A surface that mixes greasy side chains with acidic groups and exposed backbone poses a chemical problem: a binder must cover the hydrocarbon without leaving polar groups buried and unpaired. Here that surface belongs to a CoA-binding protein from Bacteria candidate phyla, and the binder is an antibody Fv. All complexes are modelled, and all binding outcomes are predictions drawn from them, not measurements.

Target: MKIALFGASPRPDSLALKIQNHTISWNQTFLPINPKYEEIDGIKTYPDLTSLPEMPDLVVFMTNPQISLTLLDQVATKKVKKVWFQPGSFDDSVISKAETLGLKINTTHCILVAPQNLVEEFVNKD

Starting design: VH: EVQLVESGGGLVQPGRSLRLSCTTSGFKFRYNGISWFRQAPGKGLEWVGFINFFFLDGTAEYAAFVKGRFTISRDDSRSIAYLQMTSLKPEDTAVYYCSRRSNNFYKPSYWGQGTLVTVSS VL: DILMTQTPLSLSVTPGQPASISCKSSQSRPEDYLHYFLYWYLQKPGQSPQLLIYEASKRFSGVPERFSGSGSGTDFTLKIRRVEAEDVGVYYCMQAVYSKHTFGQGTKVEIK

Modelled complex:
Amino acid sequence: MKIALFGASPRPDSLALKIQNHTISWNQTFLPINPKYEEIDGIKTYPDLTSLPEMPDLVVFMTNPQISLTLLDQVATKKVKKVWFQPGSFDDSVISKAETLGLKINTTHCILVAPQNLVEEFVNKD
Amino acid sequence: EVQLVESGGGLVQPGRSLRLSCTTSGFKFRYNGISWFRQAPGKGLEWVGFINFFFLDGTAEYAAFVKGRFTISRDDSRSIAYLQMTSLKPEDTAVYYCSRRSNNFYKPSYWGQGTLVTVSS
Amino acid sequence: DILMTQTPLSLSVTPGQPASISCKSSQSRPEDYLHYFLYWYLQKPGQSPQLLIYEASKRFSGVPERFSGSGSGTDFTLKIRRVEAEDVGVYYCMQAVYSKHTFGQGTKVEIK
């Protein structure tokens, strides 16, 4: 599966970099998004969701809720339906917008502790 | 102000049923999960279960000891969560609390004052 | 199942002295991330539990600076730099890995 991350970061102690490494350990395609960087640990980084070379199966949010709210517009434009919110990336307004957009969302599990098959089931469920 | 008020506790005989209510105000109930906890007299805290957002099919999770005896549900129009308890046992005697699970950090925050359930013949 | 073991189970403290409470998780995986799901609660006599610390070390809104949390892997600590009379009660650690919740046994803190 192809996993995009809003809020990708090169910082060695960041959760975002741990998510990058975690996803790669699953032998899945990782698509980091952050307009500040062209590359993170050898992986090409993109400024936004629309500039990705491939359609992601899952979009993961590591941004603060105010930024997450805005970035949902890109999710809607790209017609991605599966969204995974990390702890700290959402509030009531973000959830309300996700409901209005008809998205399937995770707010229950952190991707760093979720079993790979749980994430695959979420992505593949209609 | 965020408020949660548990009600419906009382004395009940073993094998009987009881429904607890968690009446909420001061937050967007529809976009918040609700957890139930309990505390037997003189004992520690114990998680009972959790119910997620209604538009995510209202899924609920339960502690292993529940074994299908309890059901958590929600009424978003009234901002009330429920704990339906059946096949009650003396070991279910406890103060029951509901708590708002924070959307932002997966943490139970803001707890009610609790309602006492006594299961005794 | 995950077990959370607290030590000590009871603690008598002279006012103004420090207190330290240990919490150990039986969950060995994923040990690098357990601190994100580790919480500390205080239940004062006759009251509901109140959240003190989340993510092992972050103070909840309104919690005094004398409370601090630390730890990583499976070992966590709550410290009270100078215990005050209002700090009496039972302290619980709790973990919420996979959205399920497990509490420690509790540590009763009293003023002597």

H: and L: mark the binder's heavy and light chains, each numbered sequentially; unprefixed residues are the target's. Each mutant is compared with the working design, the best so far.

H:Tyr106, in CDR-H3, rests on Pro87, Thr107 and Thr108 and hydrogen-bonds to target backbone. What does H:p.Tyr106Phe do to affinity? Prediction: it leaves it about the same. The ring keeps its packing and adds His109, perhaps offsetting the lost hydrogen bonds.

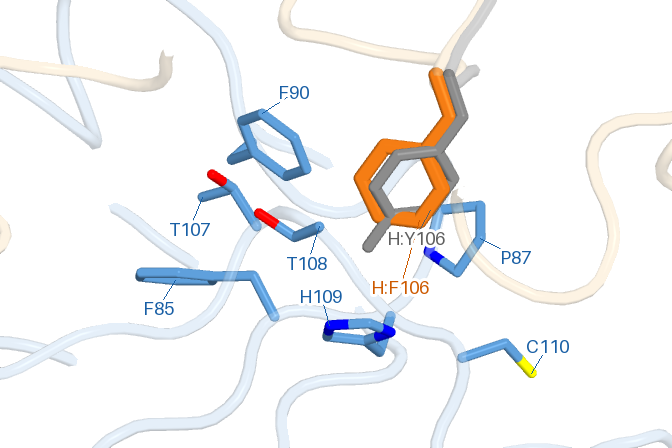
H:p.Tyr106Phe near Pro87, Thr107 and His109, with the old side chain gray, the new one orange and target residues blue. The close-ups each come from a single predicted structure, whose polar contacts are dashed; the text counts only contacts that most of the models share.

Does binding go down when H:p.Tyr106Asn removes that ring altogether? Prediction: no, it stays level. Asparagine gives up the packing but hydrogen-bonds to the Thr108 backbone, so the ring appears dispensable in this setting.

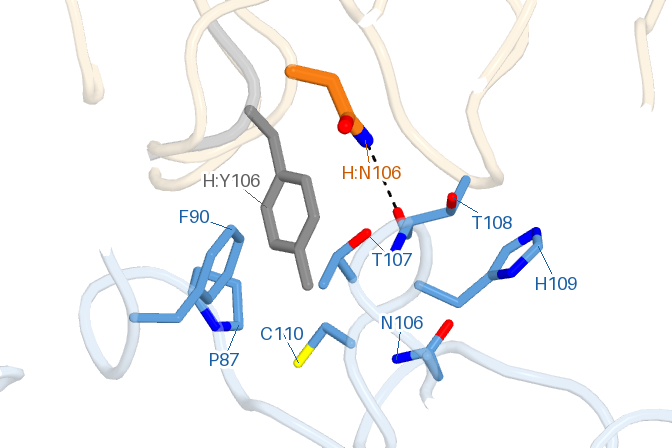
H:p.Tyr106Asn near Pro87, Thr108 and His109.

H:Leu56, in CDR-H2, lies against Ile105. What would you expect of H:p.Leu56Gln? Prediction: stronger binding, and the change is kept. Glutamine still covers Ile105, reaches Asn106 and hydrogen-bonds to Thr107 and Thr108. Its amide likely suits this passage from greasy strand to polar loop.

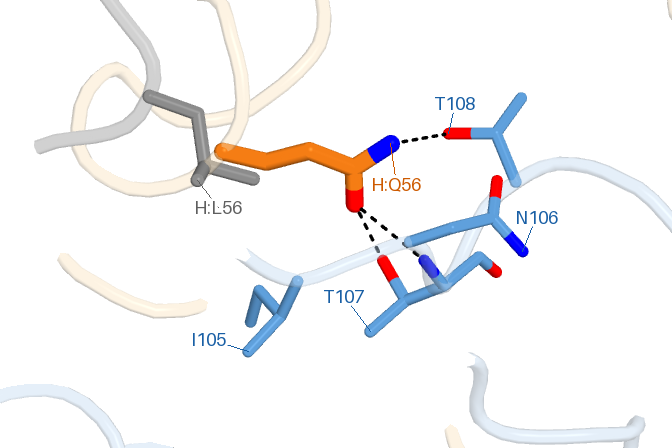
H:p.Leu56Gln beside Ile105, Asn106, Thr107 and Thr108.

H:Tyr31, in CDR-H1, covers helical Ile95 and Ser96 and hydrogen-bonds to Glu99. How does H:p.Tyr31Thr affect affinity? Prediction: it reduces it. Threonine touches Ile95 and bonds to Asp92, but seems too short for Glu99. H:Gln56 also loses Thr107.

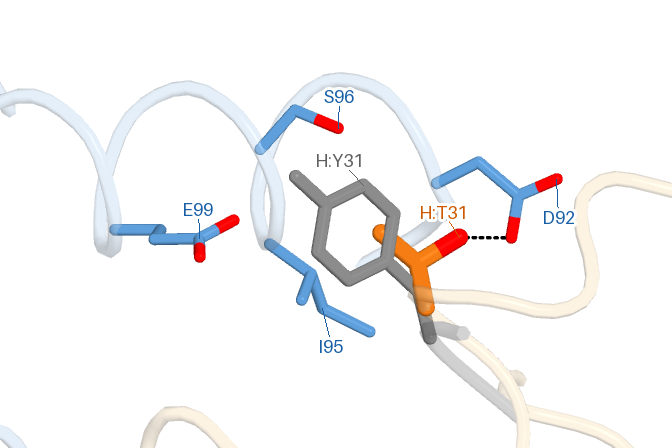
H:p.Tyr31Thr with Asp92, Ile95, Ser96 and Glu99.

H:Phe53, in CDR-H2, sits on Ile95, Ile105 and Thr107. After H:p.Phe53Glu, does binding drop? Prediction: yes, it drops. Glutamate hydrogen-bonds to Thr107 but abandons both isoleucines, and a charge is probably a poor substitute for nonpolar cover.

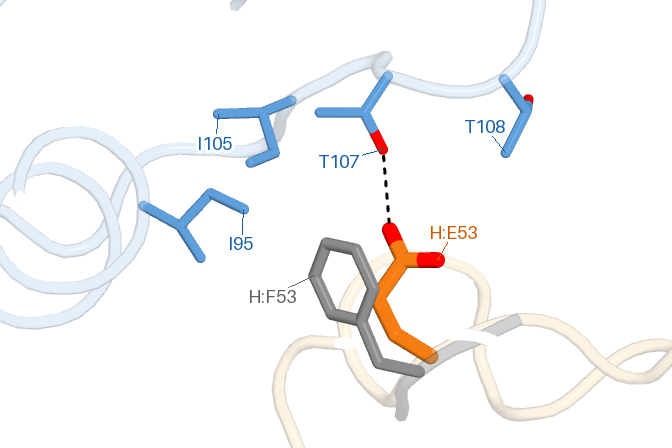
H:p.Phe53Glu with Ile95, Ile105 and Thr107.

H:Arg30, in CDR-H1, forms a salt bridge with Glu99. What, if anything, should H:p.Arg30Phe do to binding? Prediction: weaken it greatly. The ring leans on Glu99 but cannot pair with its charge, the likely cause. H:Gln56 also loosens its hold on Thr107.

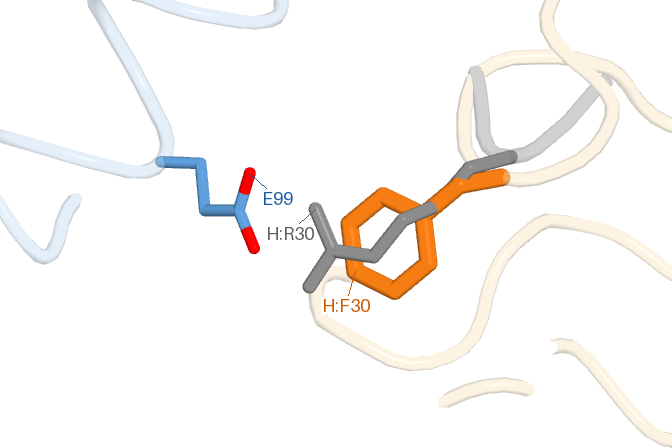
H:p.Arg30Phe next to Glu99.

H:Gly33, in CDR-H1, has no lasting contact with the target. What does H:p.Gly33Leu do to affinity? Prediction: it raises it, and this mutant becomes the working design. Leucine only grazes Thr107 and Thr108, so the benefit may be indirect: H:Gln56 shifts toward Leu103 and Lys104, and H:Asp57 gains a salt bridge with Lys104.

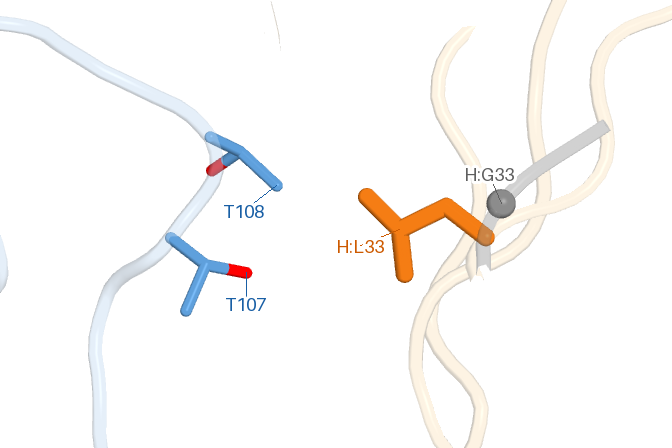
H:p.Gly33Leu near Thr107 and Thr108.

H:Asn103, in CDR-H3, now touches Asp91. Does binding fall with H:p.Asn103Arg? Prediction: no, it holds steady. Arginine adds a salt bridge with Asp92, packing on Phe90 and a backbone bond to Gly88. Meanwhile H:Phe105 loses Phe90, Thr107 and Thr108, which may cancel the gain.

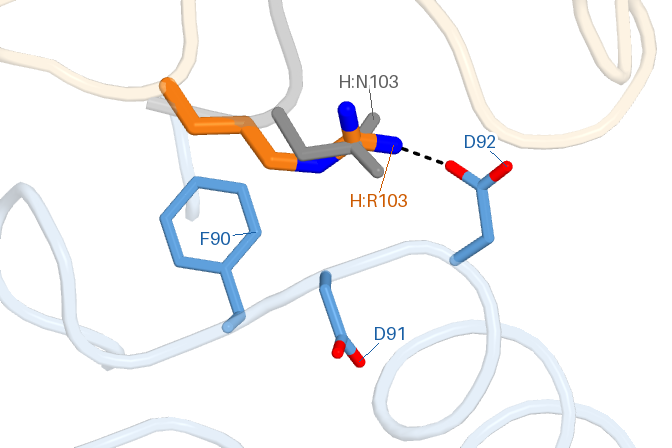
H:p.Asn103Arg with Phe90, Asp91 and Asp92.

In the current working design, H:Tyr31 spans Asp92, Ile95, Ser96 and Glu99, hydrogen-bonding to the last. What would you expect of H:p.Tyr31Thr here? Prediction: weaker binding. Threonine keeps the nearer residues and bonds to Asp92, but again misses Glu99, suggesting that tyrosine's reach matters.

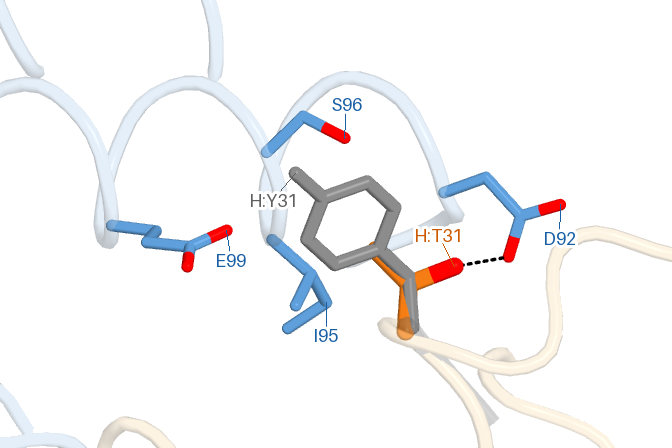
H:p.Tyr31Thr with Asp92, Ile95, Ser96 and Glu99.

H:Phe53 still covers Ile95, Ile105 and Thr107, while L:Val97, in CDR-L3, touches Val113. What do H:p.Phe53Val and L:p.Val97Trp together do to affinity? Prediction: they reduce it sharply. Tryptophan stays on Val113, but H:Val53 loses steady contact, and the H:Asp57 bridge to Lys104 goes. Uncovered isoleucines would fit the glutamate result, though neither change is isolated.

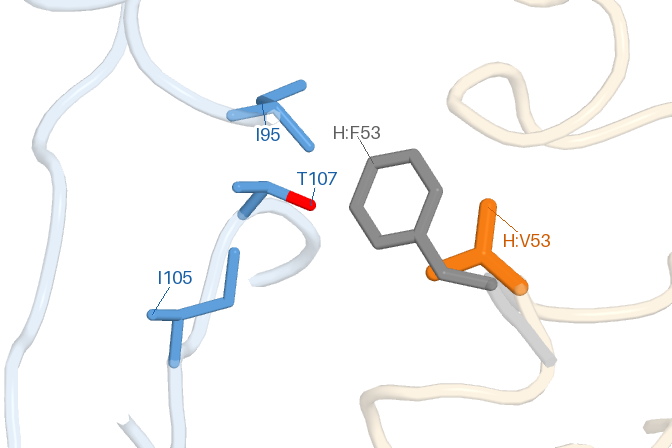
H:p.Phe53Val with Ile95, Ile105 and Thr107.

H:Phe55, in CDR-H2, lies on Ile95, Glu99 and Ile105. After H:p.Phe55Leu, does binding go down? Prediction: no, it stays about level, and the working design stands. Leucine trades Ile95 for Ala98 and makes a backbone-to-backbone bond with Ile105. A smaller nonpolar side chain apparently serves as well.

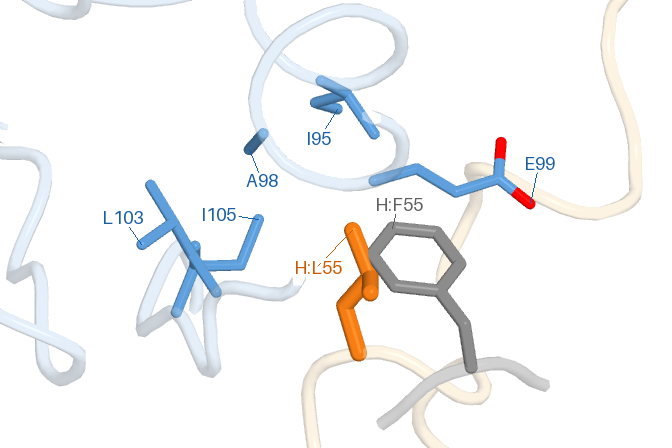
H:p.Phe55Leu among Ile95, Ala98, Glu99 and Ile105.

L:Tyr33, in CDR-L1, contacts Lys18, Leu112 and Val113. What effect, if any, should L:p.Tyr33Phe have on binding? Prediction: next to none. Phenylalanine keeps Lys18 and Leu112 and exchanges Val113 for Leu15, so the hydroxyl seems to contribute little.

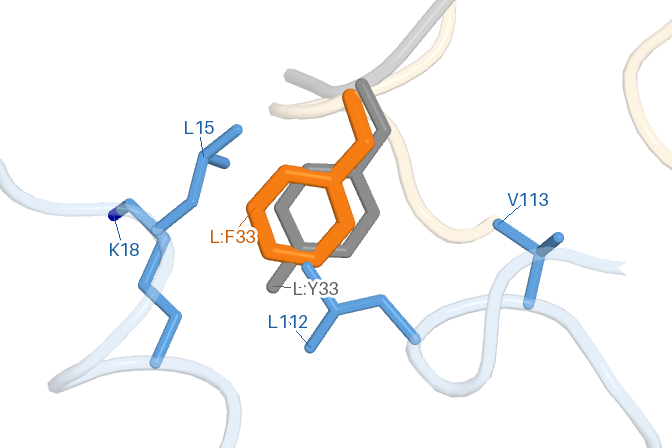
L:p.Tyr33Phe with Leu15, Lys18, Leu112 and Val113.

H:Phe55 covers Ile95, Glu99 and Ile105, and H:Phe105, in CDR-H3, covers Pro87, Phe90 and Thr107 through His109. What do H:p.Phe55Arg and H:p.Phe105Ser do to affinity? Prediction: they lower it greatly. Arginine leaves the isoleucines, lying on Glu99 and Gly102 and bonding to the Leu103 backbone, while serine just brushes Phe90. Lost nonpolar cover is plausible at either position, and their shares cannot be separated.

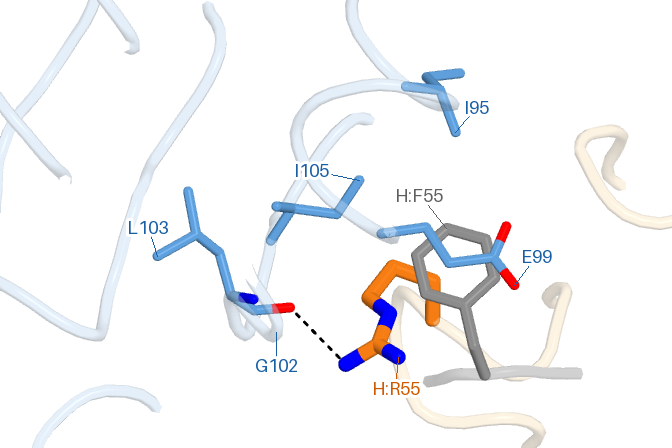
H:p.Phe55Arg with Ile95, Glu99, Gly102, Leu103 and Ile105.

L:Ser99, in CDR-L3, touches His109, and H:Phe55 sits as before. Does binding decline when H:p.Phe55Arg accompanies L:p.Ser99Val? Prediction: yes, it declines. Valine keeps His109, while arginine bonds to the backbone of Leu103 and Ile105 but no longer packs against either isoleucine. Suspicion falls on the arginine, though it is never tested alone.

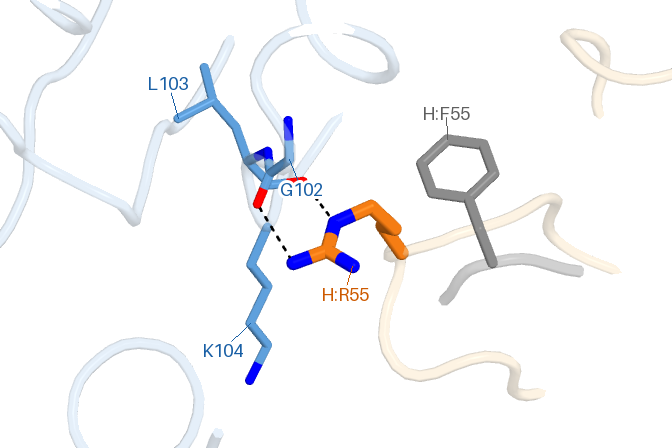
H:p.Phe55Arg near Gly102, Leu103 and Lys104, with the old binder laid onto the new pose.

H:Ser109, in CDR-H3, makes no lasting target contact, whereas H:Phe55 rests on Ile95, Glu99 and Ile105. What would you expect of H:p.Phe55Leu with H:p.Ser109Asp? Prediction: stronger binding, and both changes are kept. Leucine again packs on Ala98, Glu99 and Ile105 and pairs with the Ile105 backbone. Since leucine alone is neutral, the gain points to the aspartate or the combination. The aspartate stays clear of the target, so the contacts do not explain it.

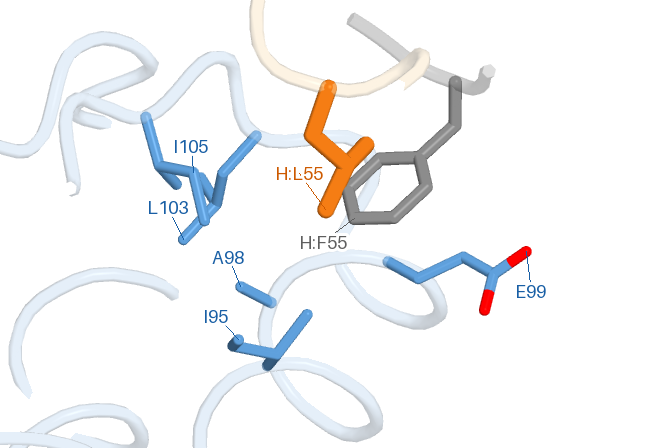
H:p.Phe55Leu among Ile95, Ala98, Glu99 and Ile105.

This last mutant is the best overall. It carries H:p.Gly33Leu, H:p.Phe55Leu, H:p.Leu56Gln and H:p.Ser109Asp, has a confidently modelled interface, and is predicted to bind far better than the starting design.

Final design: VH: EVQLVESGGGLVQPGRSLRLSCTTSGFKFRYNLISWFRQAPGKGLEWVGFINFFLQDGTAEYAAFVKGRFTISRDDSRSIAYLQMTSLKPEDTAVYYCSRRSNNFYKPDYWGQGTLVTVSS VL: DILMTQTPLSLSVTPGQPASISCKSSQSRPEDYLHYFLYWYLQKPGQSPQLLIYEASKRFSGVPERFSGSGSGTDFTLKIRRVEAEDVGVYYCMQAVYSKHTFGQGTKVEIK

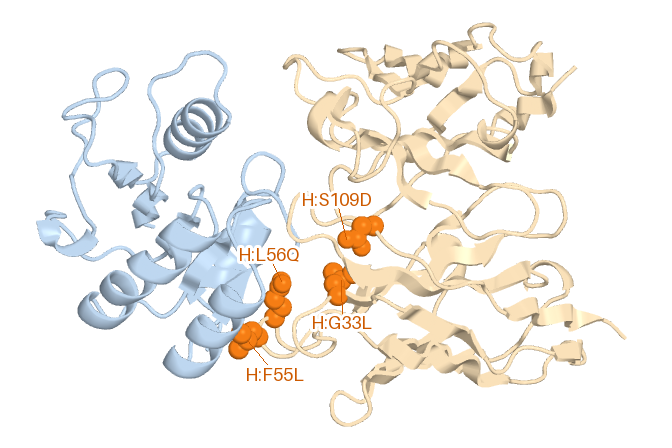
The whole final complex, with the target pale blue, the binder pale orange and side chains that differ from the start as orange spheres.

What does this target want from a binder? The predictions favor nonpolar cover for Ile95 and Ile105, with phenylalanine at H:53 and leucine or phenylalanine at H:55. Beside that patch they favor polar partners: arginine at H:30 and tyrosine at H:31 for Glu99, and glutamine at H:56 for Thr107 and Thr108. They also favor leucine over glycine at H:33 and, alongside H:Leu55, aspartate at H:109. In the final model H:Asp57 pairs with Lys104 and Lys125, and light-chain aromatics cover Leu15 and the stretch around Val113. H:103, H:106 and L:33 tolerate the substitutions tried.

The predictions argue against removing the charge at H:30, shortening H:31 or putting an acid at H:53. Less certainly, since these come only in pairs of changes, they discourage a small residue at H:53 or H:105 and arginine at H:55.